User: The target is the SMODS and SLOG-associating 2TM effector domain-containing protein from Burkholderiales.

Target sequence: MSDETNMKDRLDWIEKAGIENMKTQHACADYLIKEASTTLTITLAGMGGGLAYAAKAIEAHHWSWLSVGAGAFTAWLLFTSWYITTKCLMVSTIDQVYNDPKNLDAPEDTFEYLRQCELLSLQERISRTAKRNAQYAERLNRARKFAIFSPAIFIAASMVWKVWECFSVAA

Starting minibinder: SEDLREYVLERLREARDGDVSREEMLRIAEDLYREVEERADDISPEEAEFLLRILRRFHEAVEENSDPGFFIHLLARR

Predicted structure:
Amino acid sequence: MSDETNMKDRLDWIEKAGIENMKTQHACADYLIKEASTTLTITLAGMGGGLAYAAKAIEAHHWSWLSVGAGAFTAWLLFTSWYITTKCLMVSTIDQVYNDPKNLDAPEDTFEYLRQCELLSLQERISRTAKRNAQYAERLNRARKFAIFSPAIFIAASMVWKVWECFSVAA
Amino acid sequence: SEDLREYVLERLREARDGDVSREEMLRIAEDLYREVEERADDISPEEAEFLLRILRRFHEAVEENSDPGFFIHLLARR
């Protein structure tokens, strides 16, 4: 069997592997968007709870150290929601799996030459997309840490206000 | 000569690897196209036609956001 047949089989295999890898990168990007959206929904639900408590406290004319904690909690979740929206769900371009047929339609060049260049470009698209996905995963993990810290923000703000009240009365 | 091709290639790679805006990328492609036209007599007509064709196609791909990096590989492997 000729070296041309072995080369064709090798390039066919590399191409198939590259296309499947790039499709997996796109699936990862979709997963990250879905997880970021779920996290945002949870933080918005928590923020709604904080707002409901504040509205109740205003209506009942009961502004207490717990109201300060609820306010801080709500403000923190607002920050967290802003972070998710701007850093995890920001619309950005993603490289395509396939090249534009217009770019590949170059009759002045041989098929083998075009194919080898396309496979190199495919590898670069894979690498860029993988780096993009890693960055978005890091941002999402950070956002989730912010969300998990929200009860601590509530407690800390409540306690700081309560201590301040105690010092003010004592003074 | 090969020096002109390597110069064009290196400039395109620098632009790709840099965090260069789309508008700046278009300007780089236009500047390189003009520079190749000015130095076309220093190289064979076939090489000049190839470089100008690649730069035209690269410029179009940047405008359309359709994998301009493919044309850098075309240039590098010739």

Advisor: All structures here are computed, and every effect on binding comes from a calculated interface score rather than an experiment.

User: The first variant is D67Q, F70H, F71S and L74I. D67 forms a salt bridge with the target's R125, F70 lies against its N103, L104, C117, E118 and S121, F71 touches N103, and L74 meets Y113 and C117. What happens?

Advisor: Predicted affinity falls sharply, and the starting design remains the running best. The binder cannot be placed reliably, so its new contacts are unknown. Losing a charge and two large hydrophobic rings together may be too much.

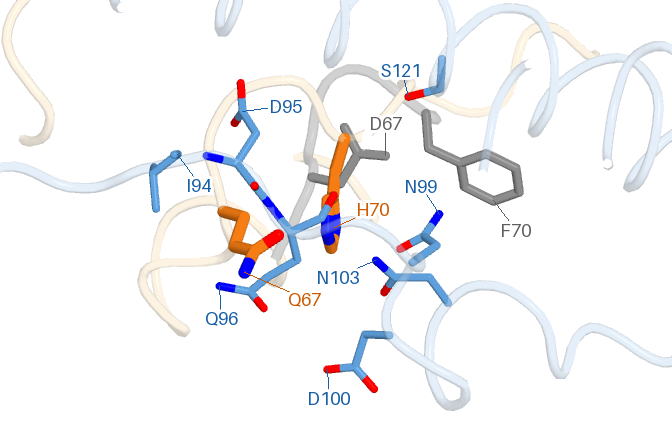
Binder mutations F70H and D67Q, overlaid on the earlier pose near the target's N99, N103 and S121, with old side chains gray, new ones orange and target residues blue. Each close-up shows one of several predicted models, with close polar atoms joined by dashes; a bond that most other predictions lack is treated as absent in the text.

User: What about F70I and L74G, replacing the ring beside the target's N103 and L104 and the leucine against Y113 and C117?

Advisor: The pair is predicted to be harmful. I70 touches only the target's C117 and E118, while G74 keeps just the backbone hydrogen bond to Y113. Smaller residues probably leave this surface poorly covered.

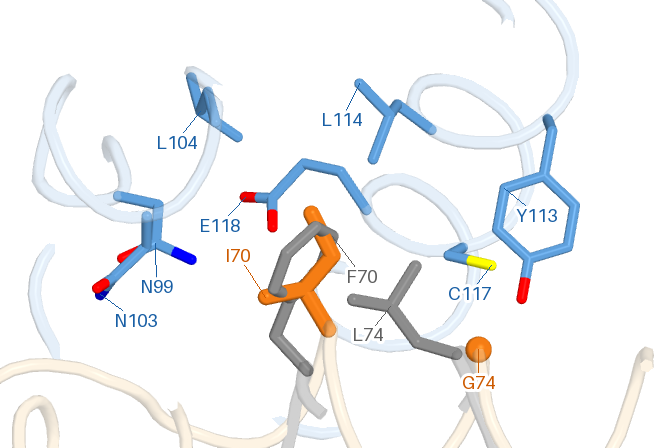
F70I and L74G near the target's N103, L104, Y113 and C117.

User: And G18A with L74M? G18 has no steady contact, and L74 rests on the target's Y113 and C117.

Advisor: Predicted affinity rises, making this the running best. M74 keeps leucine's contacts and also reaches the target's L114, plausibly because methionine is longer and more flexible. A18 stays off the target but could steady its own helix, so the credit cannot be assigned to either alone.

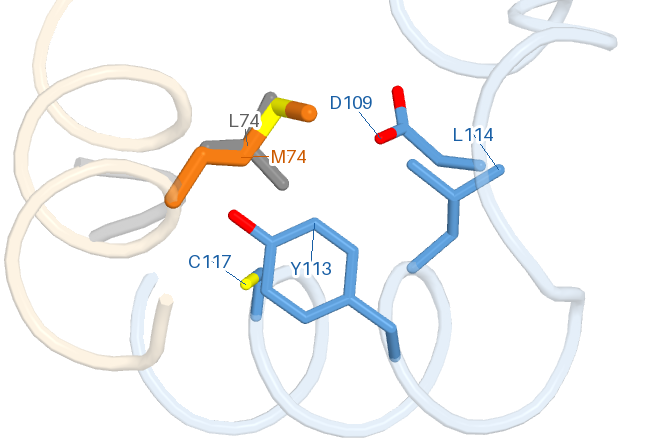
L74M beside the target's Y113, L114 and C117.

User: How do F70Y and M74V fare? F70 spans the target's N103, L104, C117, E118 and S121, and M74 covers Y113, L114 and C117.

Advisor: They are predicted to destabilize the complex greatly. Y70 keeps the same neighbors, but V74 misses the target's L114, and the binder's D67 loses N99. Valine is short and favors helices less, and tyrosine's hydroxyl may be costly to bury. Either could contribute.

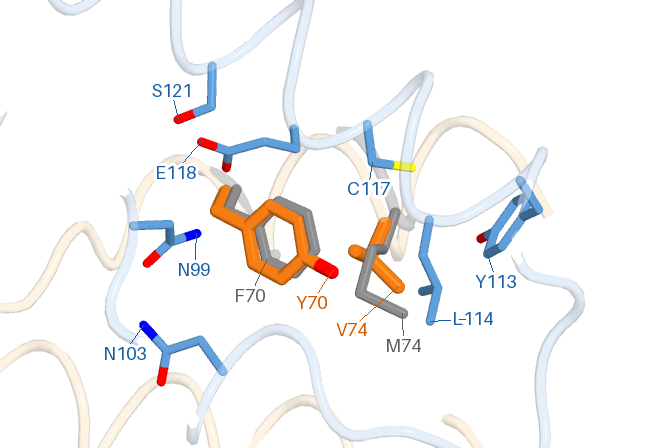
F70Y and M74V near the target's N103, Y113, L114 and C117.

User: Take R16A, E64Q, R77A and R78F. R16 and E64 form salt bridges with the target's E124 and K102. R77 lies along its Y113, Q116, C117 and L120, and R78 grazes D109 and Y113.

Advisor: This variant is predicted to bind worse. A16 leaves the target, Q64 offers only a hydrogen bond to K102, A77 touches only Y113, and F78 just brushes it. Lost charge pairs and reduced coverage probably add up.

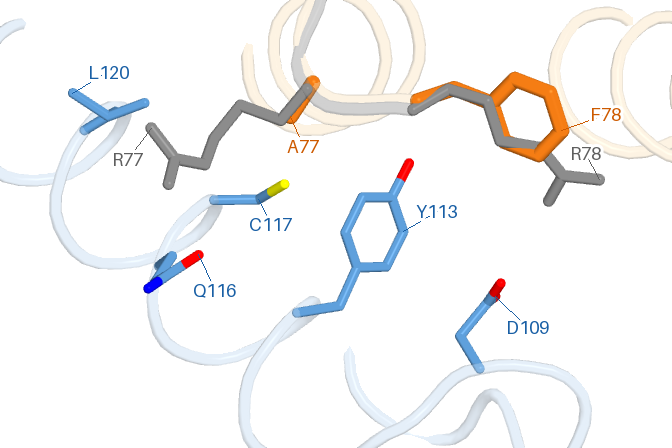
R77A and R78F near the target's Y113, Q116 and L120.

User: What of R53N, R57W, D67L and R78I? R53 pairs with the target's D109, R57 hydrogen-bonds to the K102 backbone, D67 pairs with R125, and R78 has only glancing contacts.

Advisor: The variant is far inferior by the score, with no dependable model of the complex. Stripping charges from a polar part of the interface is a plausible cause, but no single mutation can be blamed.

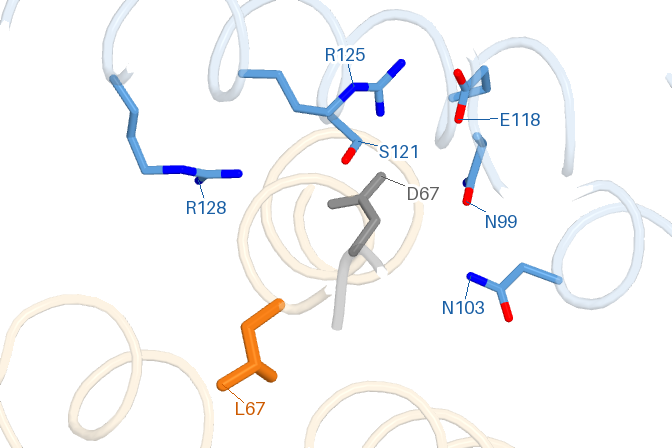
D67L overlaid on the earlier pose, near the target's N99, S121 and R125.

User: Now R16Y, E47L, E64D and S66T. R16 pairs with the target's E124, and E47 has no steady contact. E64 pairs with K102 but sits near the acidic D100, and S66's backbone hydrogen-bonds to N103.

Advisor: The set is predicted to be helpful and becomes the running best. Y16 rests against and hydrogen-bonds to the target's R128, while the binder's R13 takes over E124. The shorter D64 keeps K102 without approaching D100, which may ease repulsion. T66 touches D100 and hydrogen-bonds to N103, and L47 stays off the target. The binder's D67 also shifts from N99 and R125 to R128. Which change matters most is unresolved.

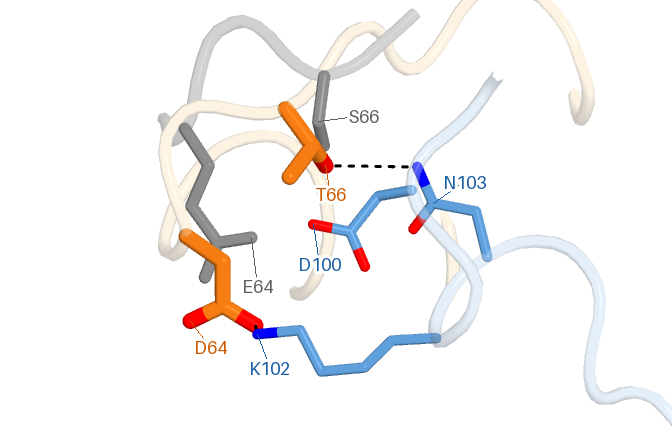
S66T and E64D beside the target's D100, K102 and N103.

User: What follows from R53D, D64S, F70Y and M74S? R53 and D64 pair with the target's D109 and K102, while F70 and M74 share its L114 and C117.

Advisor: Predicted affinity falls a long way. D53 puts a negative charge near the target's E108, S64 makes only a hydrogen bond to K102, and S74 contacts only Y113. Y70 hydrogen-bonds to D109 but leaves N103. The new hydrogen bonds apparently cannot replace the salt bridges and hydrophobic cover.

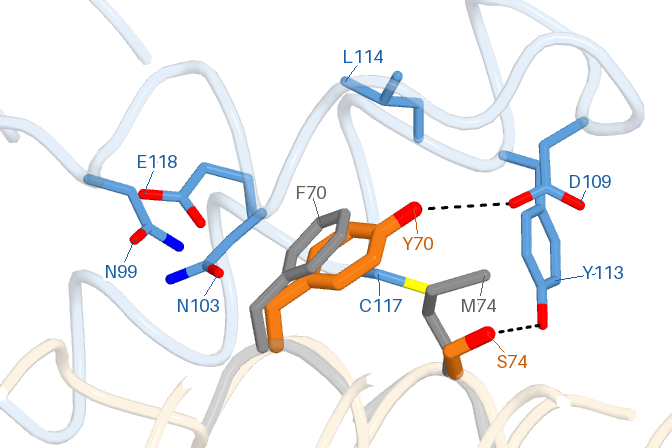
F70Y and M74S near the target's D109, Y113, L114 and C117.

User: And D17E with D67H? D17 sits near the target's like-charged E124, and D67 lies near D95 while pairing with R128.

Advisor: They are predicted to destabilize the complex. E17 has no steady contact, and H67 touches the target's Q96 and N99 and hydrogen-bonds to the Y98 backbone. Both repulsions go, but so do the salt bridges from position 67 and the binder's R13, which may matter more.

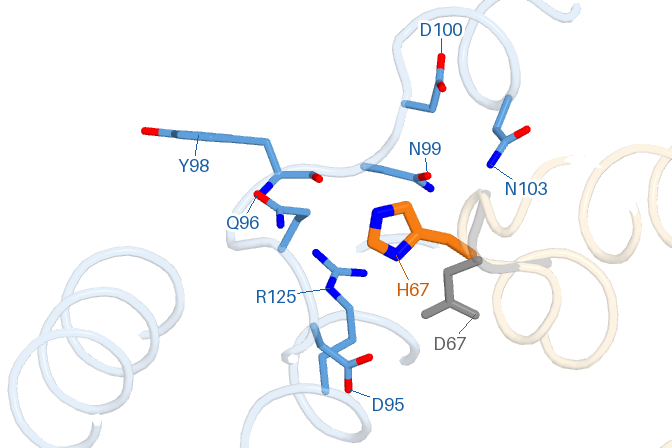
D67H near the target's D95, Q96, Y98 and N99.

User: Consider D3A, D41G, L52M and R77N. Only R77 contacts the target, hydrogen-bonding to Q116 and lying against C117 and L120.

Advisor: These are predicted to be harmless, with no real gain, so they are not carried forward. N77 merely brushes the target's Y113, C117 and L120, and the others remain out of contact. R77 may contribute less than its contacts suggest.

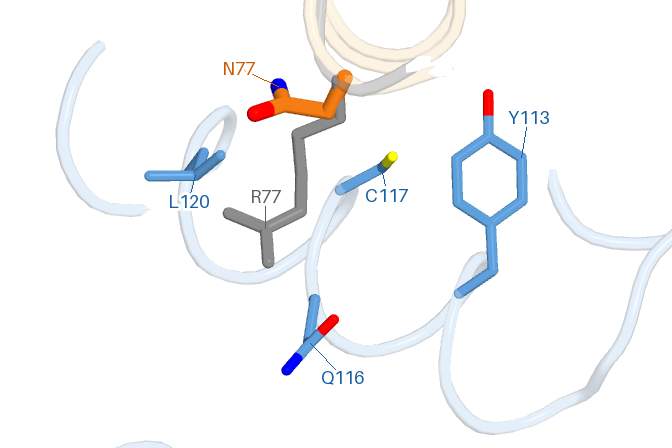
R77N near the target's Y113, Q116, C117 and L120.

User: What about R53F and F70W? R53 meets the target's E108 and D109, and F70 sits among its N103, L104, L114, C117 and E118.

Advisor: The variant is predicted to bind much worse, and its placement is uncertain. Tryptophan may be too bulky for that site, and phenylalanine cannot supply the charge that suits the target's acidic loop.

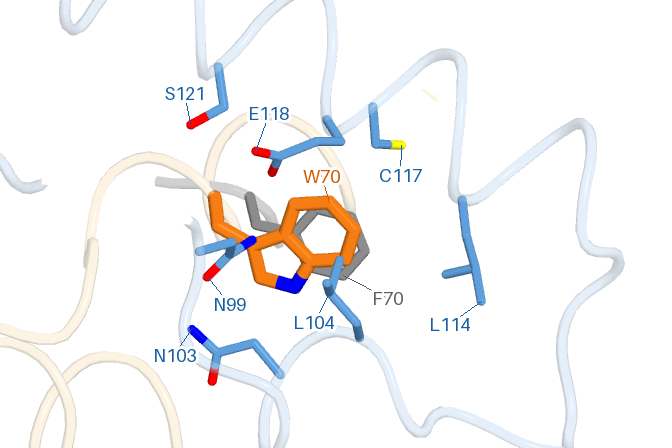
F70W near the target's N103, L104, L114 and C117.

User: How about M74K and R77L? M74 covers the target's Y113, L114 and C117, and R77 hydrogen-bonds to Q116.

Advisor: Predicted affinity is essentially unchanged, and the running best stays. K74 loses the target's L114 but keeps Y113 and C117 and forms a salt bridge with D109. L77 lies along Y113, Q116, C117 and L120 without the hydrogen bond. Lysine's long carbon chain may partly stand in for methionine.

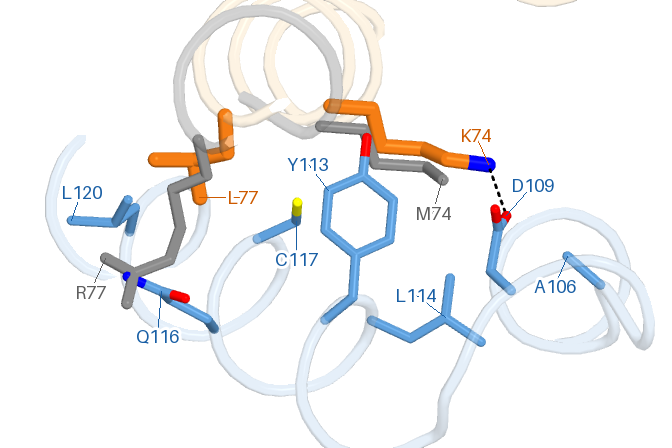
M74K and R77L near the target's D109, Y113, Q116 and L120.

User: Here are E63L, T66S, H73P and M74L. E63 has no steady contact, and T66 meets the target's D100 and N103. H73 touches its C117, L120 and S121 and hydrogen-bonds to E124, while M74 reaches L114.

Advisor: Together they are predicted to be very harmful. L63 stays off the target and S66 keeps threonine's contacts, but P73 loses the bond to E124 and L74 misses L114. The binder's R13 and D67 also lose salt bridges. Proline may distort the fourth helix, though its effect is not isolated.

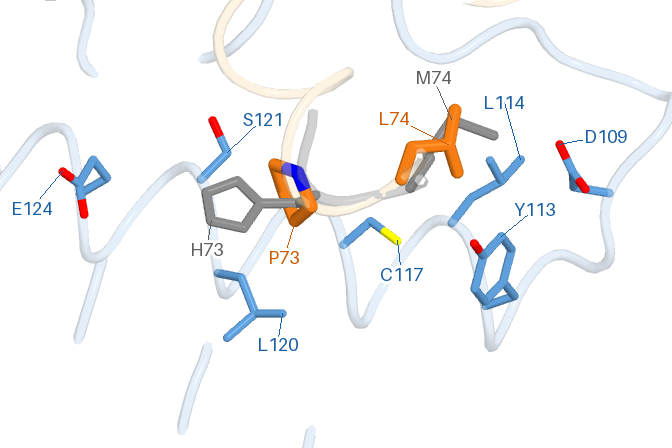
M74L and H73P near the target's L114, C117, L120 and E124.

User: What do R13Y and F71L do? R13 pairs with the target's E124, and F71 touches N103.

Advisor: Predicted affinity falls steeply. Y13 only grazes the target's E124, and L71 has no steady contact. These modest losses do not fully explain so large a drop, though the charge, the ring or both seem important.

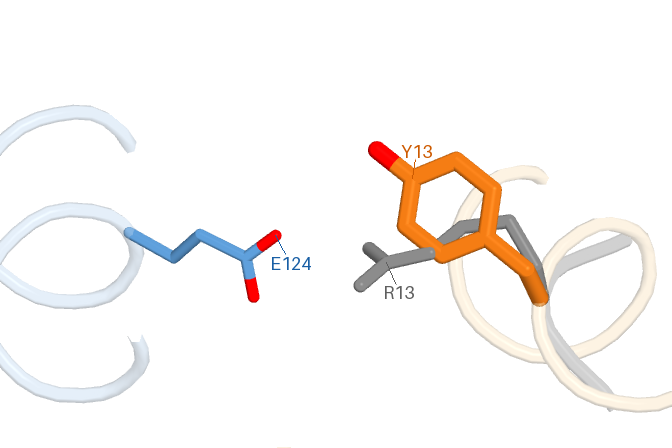
R13Y beside the target's E124.

User: And M74P with R77Q? M74 contacts the target's Y113 through both backbone and side chain, and R77 lies along Q116, C117 and L120.

Advisor: This is greatly inferior by the score, and no trustworthy arrangement emerges. Since asparagine and leucine at 77 appear in tolerated variants, the likelier cause is proline, which lacks the backbone NH that a helix relies on.

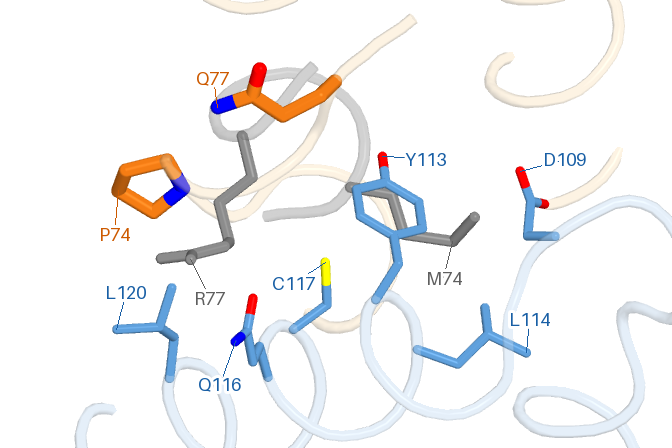
R77Q and M74P overlaid on the earlier pose, near the target's Y113, L114 and Q116.

User: What about F50E, F70Y, F71Y and H73Y? F50 skims the target's D109 and Y113, F70 reaches its L104 and L114, F71 touches N103, and H73 hydrogen-bonds to E124.

Advisor: The set is predicted to destabilize the complex severely. Y71 adds hydrogen bonds to the target's N103 and Y73 keeps E124, but Y70 loses L114 and E50 makes no steady contact. The binder's R53 also loses D109, and R57 loses the K102 and N103 backbone. Larger, more polar rings may unsettle the fit. Every variant containing F70Y fares far worse, although each carries other mutations.

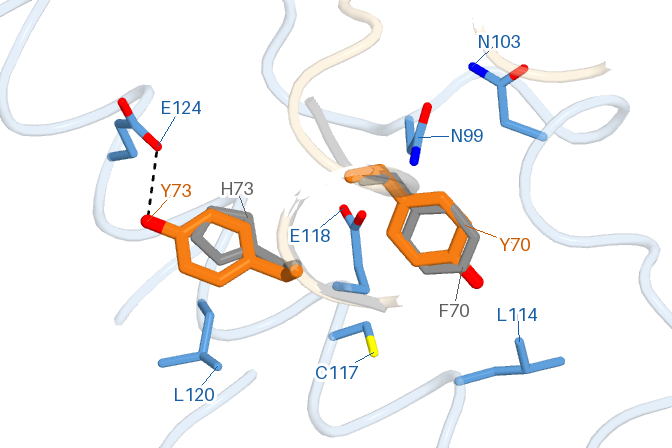
F70Y and H73Y near the target's N103, L114, L120 and E124.

User: Which design is best overall, and what does this target want?

Advisor: The best carries R16Y, G18A, E47L, E64D, S66T and L74M. It is predicted to bind far better than the start, with a confidently modelled interface.

Final sequence: SEDLREYVLERLREAYDADVSREEMLRIAEDLYREVEERADDISPELAEFLLRILRRFHEAVEDNTDPGFFIHMLARR

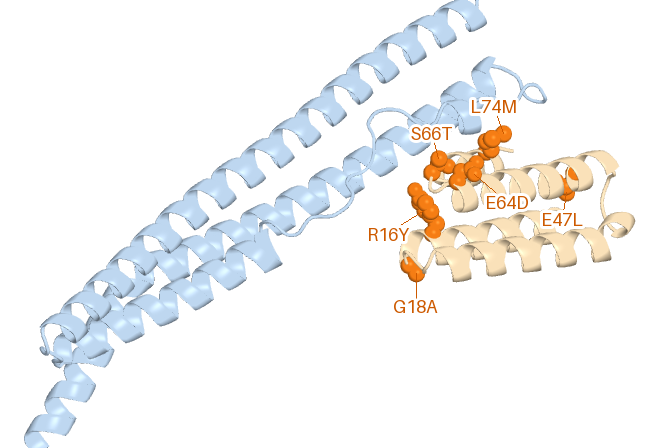
The whole final complex, with the target pale blue, the binder pale orange and side chains that differ from the start as orange spheres.

The predictions favor the binder's fourth helix lying against the target's N103, L104 and the helix from Y113 to E124. They favor phenylalanine at binder positions 70 and 71, histidine at 73 facing the target's E124, and a long, flexible side chain at 74, with methionine reaching L114 and lysine appearing tolerable. Position 77 seems more forgiving.

Around that core, they favor complementary charges: the binder's R13 and R53 for the target's E124 and D109, and its D64 and D67 for K102 and R128. The binder's R57 and T66 add hydrogen bonds around the target's N103, and Y16 rests against R128.

Because mutations always come in groups, these preferences are inferences. The predictions argue against replacing F70, putting short side chains at 74, placing proline in the fourth helix, and giving up salt bridges without a replacement.